# Shaping a minibinder against a Sphingobacterium outer membrane protein

The surface covered by this binder is a largely hydrophobic stretch of beta strands, together with a neighbouring loop and the target's N-terminal helix. It belongs to an outer membrane protein beta-barrel domain-containing protein from Sphingobacterium. The binder, 69 residues long, laid two helices against it.

Target sequence: MLKKLLSGISFSLLTLSGTSLYAQQNNSGSYEIELSFTPLAESTIGPRRSLMGAGSDASKNYIAGLLRVGYHYNEIWSFGVGLGYSHQNITTTSAIVDPSVERMQYSSELSIWEFPLDARVKFLKYLYANAGPMLHIQQNSNSHVDKQNGIGFHIGLGAKIPLSQQFAVTLSPHYKTYSLIPFQSGRNYDRVQVLGIAVGLNYRFAKD

Starting binder: SLRFTKMLLKQLNVIHAVLKYQKNLDLQEGDYEEAYKVDQLIDYVDDQKYDVKVYAKARYGYDADDDDD

Folding the sequences together gives this model.
């Protein structure tokens, strides 16, 4: 049901994106830089199926930052590359089947460098949608989760609300999945998924 | 999971707020055709919020209306 709802939302937004086809070209050929943070997010960690019953991974305190450089191909499309860093804490709790044994909790950190590429499409005066692959490399070790090195994917929506001719505030609900193509072998490789809301500041370079 | 469902509702609330901001700007500029299109998107988002709230209550017993107000 949740997968069906997400698919329905995505399909409907694509259908409505036809309204952006009438946008005028005002930003063609310009560059922008964007610094954003994701202070609100939820993350799950585990194989494609959720972990049920005994022992589980629980992630907490997710936070991320991203620096993006973008190029406006025309008024509708822009393309960008980014450098990001995410951090979260993982708590794994062992299953208890013996009442005389205390539950074991393991705490570890998951810190990941992220190098996303994106295509961003404008579809109203201030709204956009974006998606793309994301190269990622886990910085730390000793996690109870498989090492998150690989190629993931991100998709999101956003608003770019101008403050001036050069500055805008961005607000971007988005989804990320890590290790869609992991660099280490393993068909049951742990995958990290994130739903988040990023806030950022966008600076558009003036054309000459 | 319930955590993801709550986050999805937060994301939809953000989208709703941005669309209302866009609509208000369009009305101030007299762009009533665009304001009408934005209203249709707001209605769509409200429908999606309702579907997610129904799912959350059915699957997890979570009443989102109590937490949003």
């Amino acid at each position: 049901m949740l997968k069906k709802l997400l698919s329905g939302i995505s399909f409907s937004l694509l259908t409505l994106s036809g309204t952006s086809l009438y946008a005028q070209q005002n930003n063609s050929g310009s560059y922008e830089i964007e610094l954003s943070f994701t202070p609100l997010a939820e993350s799950t960690i585990g194989p494609r199926r959720s972990l049920m019953g005994a022992g589980s991974d629980a992630s907490k305190n997710y936070i991320a930052g991203l620096l993006r450089v973008g190029y406006h191909y025309n008024e509708i499309w822009s393309f960008g590359v980014g450098l990001g860093y995410s951090h979260q804490n993982i708590t794994t709790t062992s299953a208890i089947v013996d009442p005389s044994v205390e539950r074991m909790q393991y705490s570890s950190e998951l810190s990941i460098w992220e190098f996303p590429l994106d295509a961003r499409v404008k579809f109203l005066k201030y709204l956009y949608a974006n998606a793309g692959p994301m190269l990622h490399i886990q910085q730390n070790s000793n996690s109870h989760v498989d090492k998150q090195n690989g190629i993931g994917f991100h998709i999101g929506l956003g608003a770019k609300i101008p403050l001036s001719q050069q500055f805008a505030v961005t607000l971007s609900p988005h989804y990320k999945t890590y290790s869609l193509i992991p660099f280490q072998s393993g068909r049951n490789y742990d995958r990290v998924q994130v739903l988040g809301i990023a806030v950022g500041l966008n600076y558009r370079f003036a054309k000459d | 999971s319930l955590r993801f469902t709550k986050m999805l509702l937060k994301q939809l609330n953000v989208i709703h707020a941005v669309l209302k901001y866009q609509k208000n700007l369009d009305l101030q500029e007299g762009d009533y055709e665009e304001a009408y299109k934005v209203d249709q998107l707001i209605d769509y988002v409200d429908d999606q919020k309702y579907d997610v709230k129904v799912y959350a209550k059915a699957r997890y017993g979570y009443d989102a209306d109590d937490d949003d107000d």

All structures and binding outcomes here were predicted by a model, and none was measured. Each trial mutated the working design, meaning the best binder so far, and was compared with it.

## Trial 1: Leu19 to Phe, Val52 to Leu

Mutating Leu19 to Phe and Val52 to Leu reduced predicted binding. In helix 1, Leu19 had only grazed target Leu124 and Leu127, while Phe rested against Leu127. Position 52, in helix 2, stayed at the fringe of the target's N-terminus. Elsewhere, binder Phe4 lost contact with target Ser43, which may have offset the new packing. Neither mutation was kept.

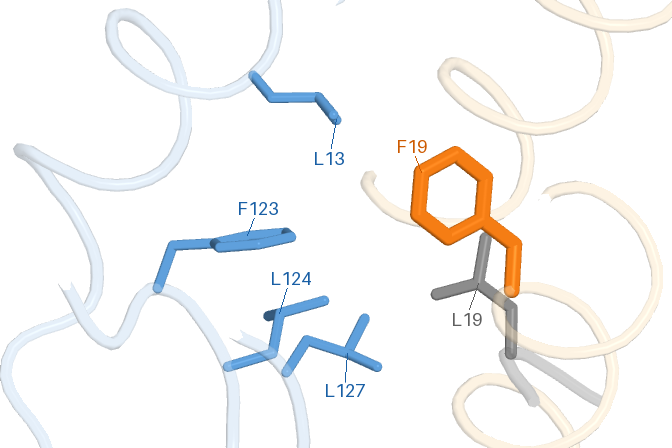
Leu19 to Phe near target Phe123, Leu124 and Leu127, with the old side chain gray, the new one orange and target residues blue. In every panel, a dashed line is a polar contact in that particular model; the text counts only contacts that most of the models share.

## Trial 2: Gln11 to Asp, Gln48 to Glu

With Gln11 to Asp and Gln48 to Glu, computed binding went down sharply. Gln11 had nestled against target Pro173, Leu195 and Ile197 while hydrogen bonding to the backbone of His174 and Gly196. Gln48 had touched target Ile9. The variant could not be placed reliably and was dropped. Asp is shorter, charged and lacks an amide donor, a plausible cause, although Glu48 may have contributed.

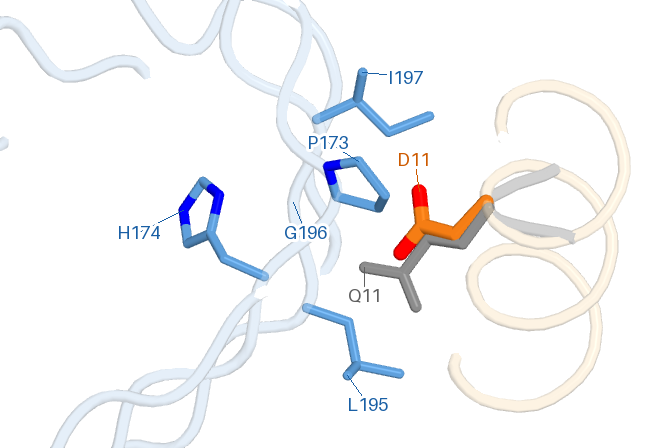
Gln11 to Asp, laid onto the earlier pose, beside target Pro173, His174 and Gly196.

## Trial 3: Gln11 to Phe, Tyr55 to Met

Gln11 to Phe with Tyr55 to Met was predicted to impair binding severely. No dependable complex emerged, and the starting binder stayed. Phe suits hydrophobic surroundings but cannot replace Gln11's hydrogen bonds, a shortcoming it shares with Asp. Losing Tyr55, which had leaned on target Met1, could also have mattered.

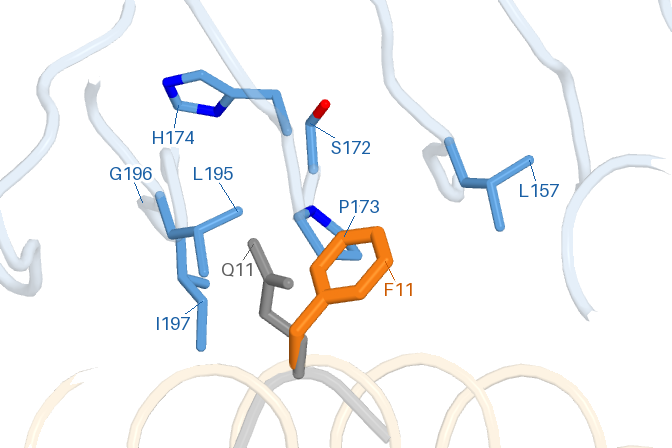
Gln11 to Phe, superimposed on the earlier pose, among target Pro173, His174, Leu195 and Gly196.

## Trial 4: Glu34 to Gln, Val52 to Trp

Predicted binding improved with Glu34 to Gln and Val52 to Trp. Both helix 2 positions had been marginal to the interface. Now Gln34 settled against target Leu124 and Trp52 reached target Met1, though binder Tyr44 lost its hydrogen bond to the backbone of target Gly8. A neutral amide may sit more comfortably beside leucine, and an indole reaches farther than valine. Either could explain the gain, and both entered the working design.

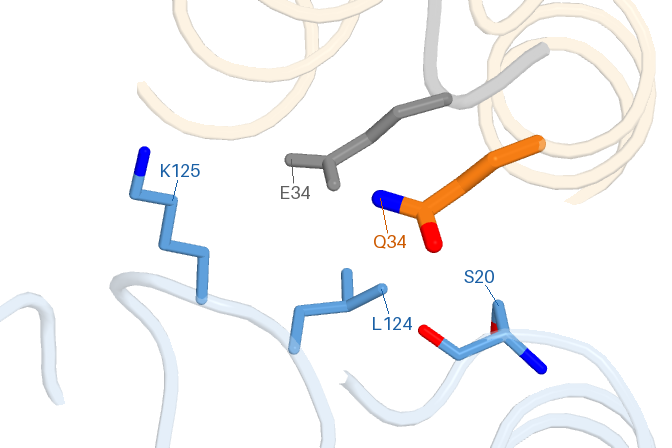
Glu34 to Gln beside target Ser20, Leu124 and Lys125.

## Trial 5: Asp26 to Leu

Asp26 to Leu left predicted binding essentially unchanged. This helix 1 aspartate had formed a salt bridge with target Lys125 in the starting complex, but had no consistent partner in the working design. Leu found none either, and Asp26 stayed.

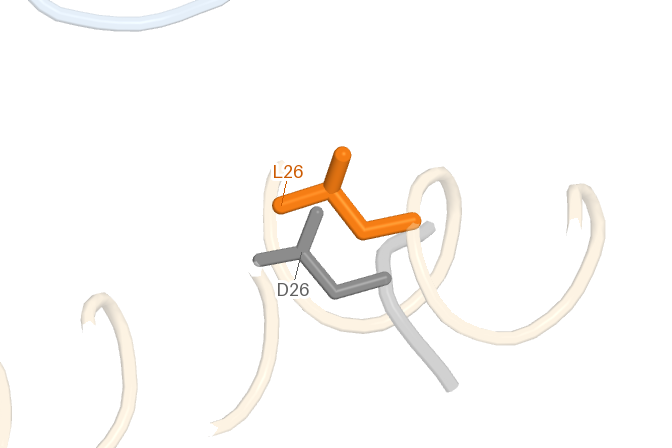
Asp26 to Leu, with no target residue near enough to draw.

## Trial 6: Gln34 to Arg, Tyr55 to Phe

The variant carrying Gln34 to Arg and Tyr55 to Phe greatly underperformed in silico. Gln34 had contacted target Leu124, while Tyr55 by now had no stable contact. Arg might be repelled by nearby target Lys125, but the variant's placement was too uncertain to confirm this or to clear Phe55. Both were discarded.

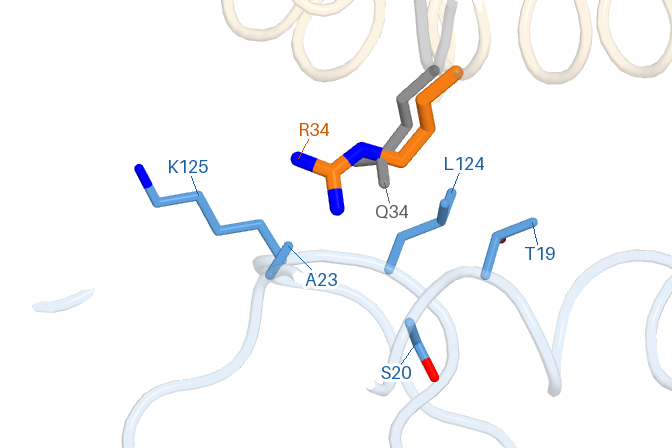
Gln34 to Arg near target Thr19, Leu124 and Lys125.

## Trial 7: Arg3 to Asn, Leu8 to Phe

Computed binding went up with Arg3 to Asn and Leu8 to Phe. Early in helix 1, Asn3 touched target Glu42 as Arg had. Phe8 kept leucine's contact with target Leu195 and added target Leu5, while binder Asp51 gained contact with target Met1. The larger ring may have helped by spanning a strand and the N-terminal helix, but it was not tested alone. Both mutations were carried forward.

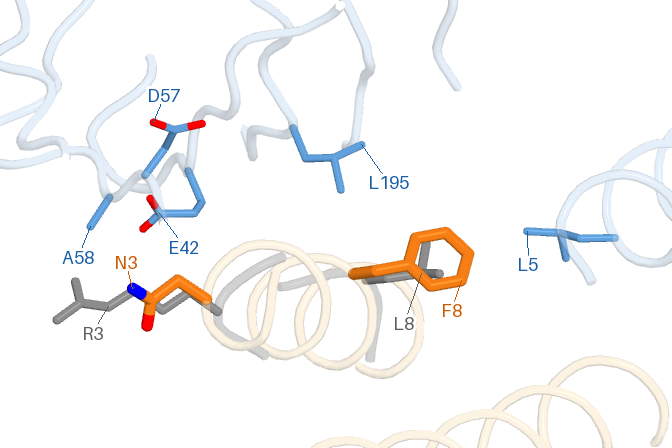
Arg3 to Asn and Leu8 to Phe with target Leu5, Glu42 and Leu195.

## Trial 8: Leu41 to Phe

After Leu41 to Phe, computed binding held about level. This helix 2 position traded target Ser12 for Thr15, Phe123 and Leu124, and binder Asp26 regained its salt bridge with target Lys125. However, binder Tyr44 lost a hydrogen bond to the backbone of target Lys4, and binder Asp51 left target Met1. Gains and losses may have cancelled, and Leu41 was retained.

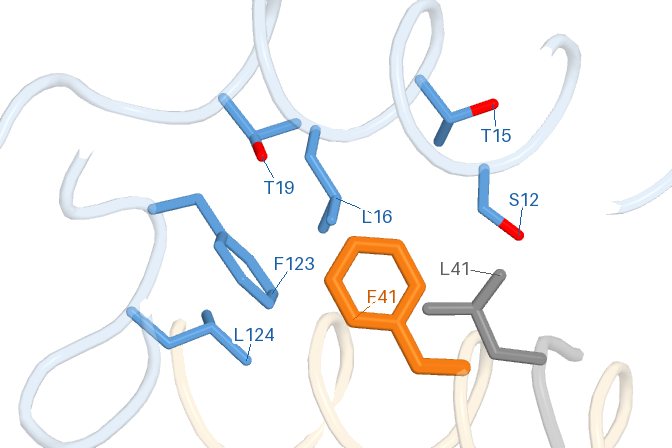
Leu41 to Phe among target Ser12, Thr15, Phe123 and Leu124.

## Trial 9: Gln48 to Ala, Trp52 to Val

Gln48 to Ala and Trp52 to Val strongly reduced predicted binding. Gln48 had brushed target Met1, Lys4 and Leu5, and Trp52 had lain against Met1. Shrinking both perhaps left helix 2 too little reach toward the target's N-terminus, though there was no trustworthy complex to inspect. The starting binder had docked with Val52, so valine alone is an incomplete explanation. The working design stood.

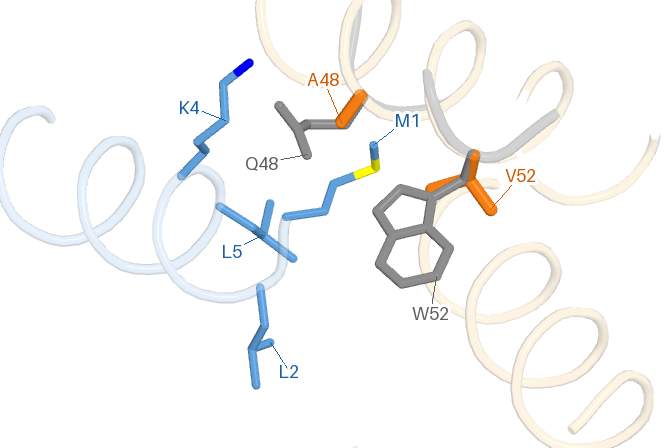
Gln48 to Ala and Trp52 to Val, laid onto the earlier pose, near target Met1, Lys4 and Leu5.

## Trial 10: Tyr21 to Val

Tyr21 to Val roughly matched the working design in silico. The helix 1 tyrosine had touched target Ile161, whereas the shorter Val made no lasting contact. Binder Asp51 also lost target Met1. Both contacts therefore seemed dispensable, but with nothing gained, Tyr21 remained.

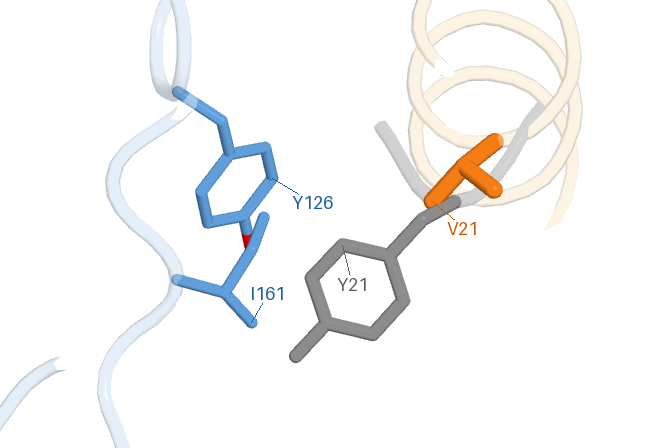
Tyr21 to Val beside target Tyr126 and Ile161.

## Trial 11: Met7 to Ser, Leu25 to Ile

Computed binding dropped steeply with Met7 to Ser and Leu25 to Ile. Met7 had stretched across two target strands, touching Leu40, Ala41 and Glu42 on one and Leu195, Gly196 and Ile197 on the other. Leu25 had met target Tyr126. Small, polar Ser probably could not cover methionine's patch, although Ile25 may share the responsibility. The variant had no well-defined binding position and was set aside.

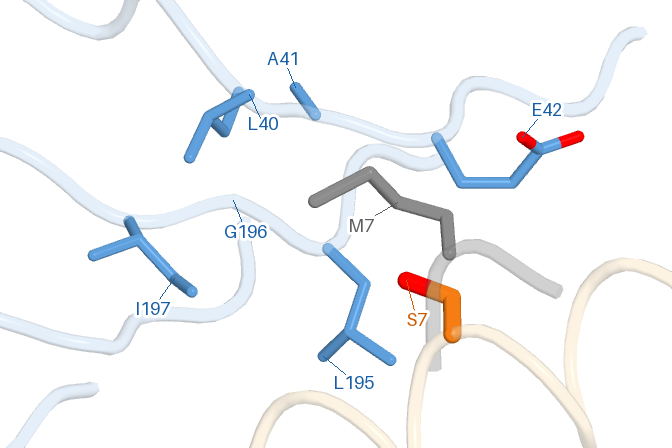
Met7 to Ser with target Leu40, Glu42, Leu195 and Ile197.

## Trial 12: Lys37 to Leu, Gln48 to Leu

Together, Lys37 to Leu and Gln48 to Leu were predicted to impair binding greatly. In helix 2, Lys37 had contacted target Thr15, and Gln48 had only skimmed the target's N-terminus. These modest contacts do not explain why the variant no longer docked convincingly. Neither leucine was adopted.

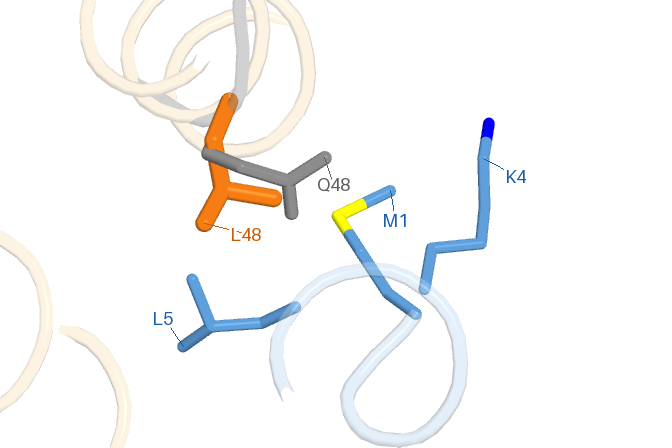
Gln48 to Leu, overlaid on the earlier pose, near target Met1, Lys4 and Leu5.

## Trial 13: Met7 to Ile, Gln22 to Asp

Met7 to Ile with Gln22 to Asp underperformed by a wide margin in silico. Ile is hydrophobic, but its branched shape may not lie across the strands as flexible Met did. Gln22 had touched target Leu124 and hydrogen bonded to the backbone of target Tyr126, and Asp would bring charge to that greasy neighbourhood. With no credible complex, both explanations stayed tentative, and the pair was rejected.

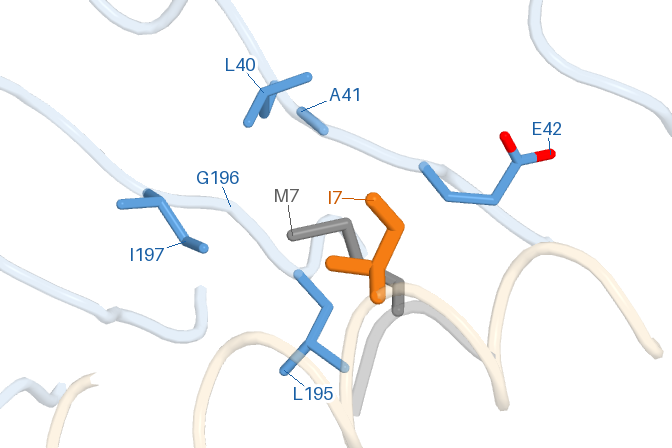
Met7 to Ile with target Leu40, Ala41, Gly196 and Ile197.

## Trial 14: Gln22 to Ile

Gln22 to Ile was predicted to improve binding. This helix 1 position gave up target Leu124 and its hydrogen bond to Tyr126, instead fitting against target Tyr126, Leu127 and Ile161. A nonpolar side chain probably suits that cluster better.

Elsewhere, binder Val18 gained target Leu171, binder Asp26 formed its salt bridge with target Lys125, and binder Glu29 hydrogen bonded to target Tyr126. Binder Phe8, Val14 and Ile15 lost target Leu5, Pro173 and Leu157, respectively. Ile22 joined the working design.

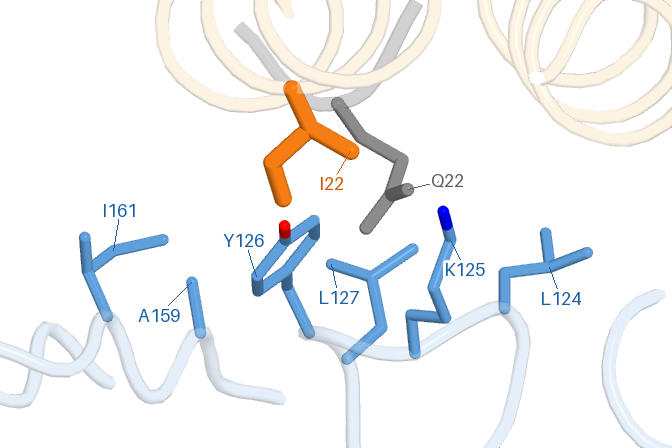
Gln22 to Ile among target Leu124, Tyr126, Leu127 and Ile161.

## Trial 15: Phe4 to Tyr

Predicted binding was about the same with Phe4 to Tyr. The helix 1 ring still covered target Glu42 through Thr44 and Gln193 through Leu195, losing only Met1. The added hydroxyl apparently offered little, and Phe4 was kept.

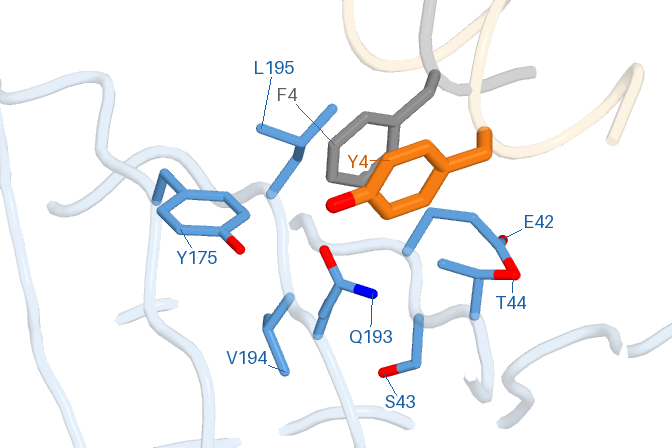
Phe4 to Tyr with target Glu42, Thr44, Gln193 and Leu195.

## The final design

The best design came from trial 14, and its predicted binding was greatly improved over the start. It carried Arg3 to Asn, Leu8 to Phe, Gln22 to Ile, Glu34 to Gln and Val52 to Trp, and its interface was modelled with confidence.

Final binder: SLNFTKMFLKQLNVIHAVLKYIKNLDLQEGDYEQAYKVDQLIDYVDDQKYDWKVYAKARYGYDADDDDD

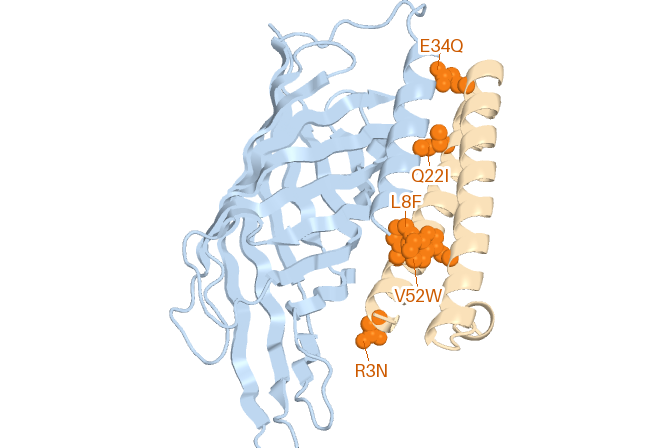
The final complex, with the target pale blue, the binder pale orange and side chains that differ from the start as orange spheres.

## What this target wants from a binder

The predictions favor a mostly hydrophobic helix 1 along the target's strands: an aromatic ring at binder position 4, Met at 7, aliphatic residues at 14, 15, 18 and 19, and Gln at 11 to hydrogen bond with the target backbone. Ile22 has the clearest support, as the only mutation to improve predicted binding alone. Phe8 was favored together with Asn3.

Around the target's loop, the final model pairs binder Asp26, Glu29 and Asp31 with target Lys125, although Asp26 was replaceable when tested. On helix 2, the predictions favor neutral Gln34 beside target Leu124, combined with bulky Trp52 at the target's N-terminus. Extra bulk at position 41 brought no computed benefit.

The predictions argue against replacing binder Met7, Gln11 or Gln48, and against Arg at 34. Each of these changes came with a second mutation, so its own cost is uncertain, but every variant carrying one had much weaker predicted binding.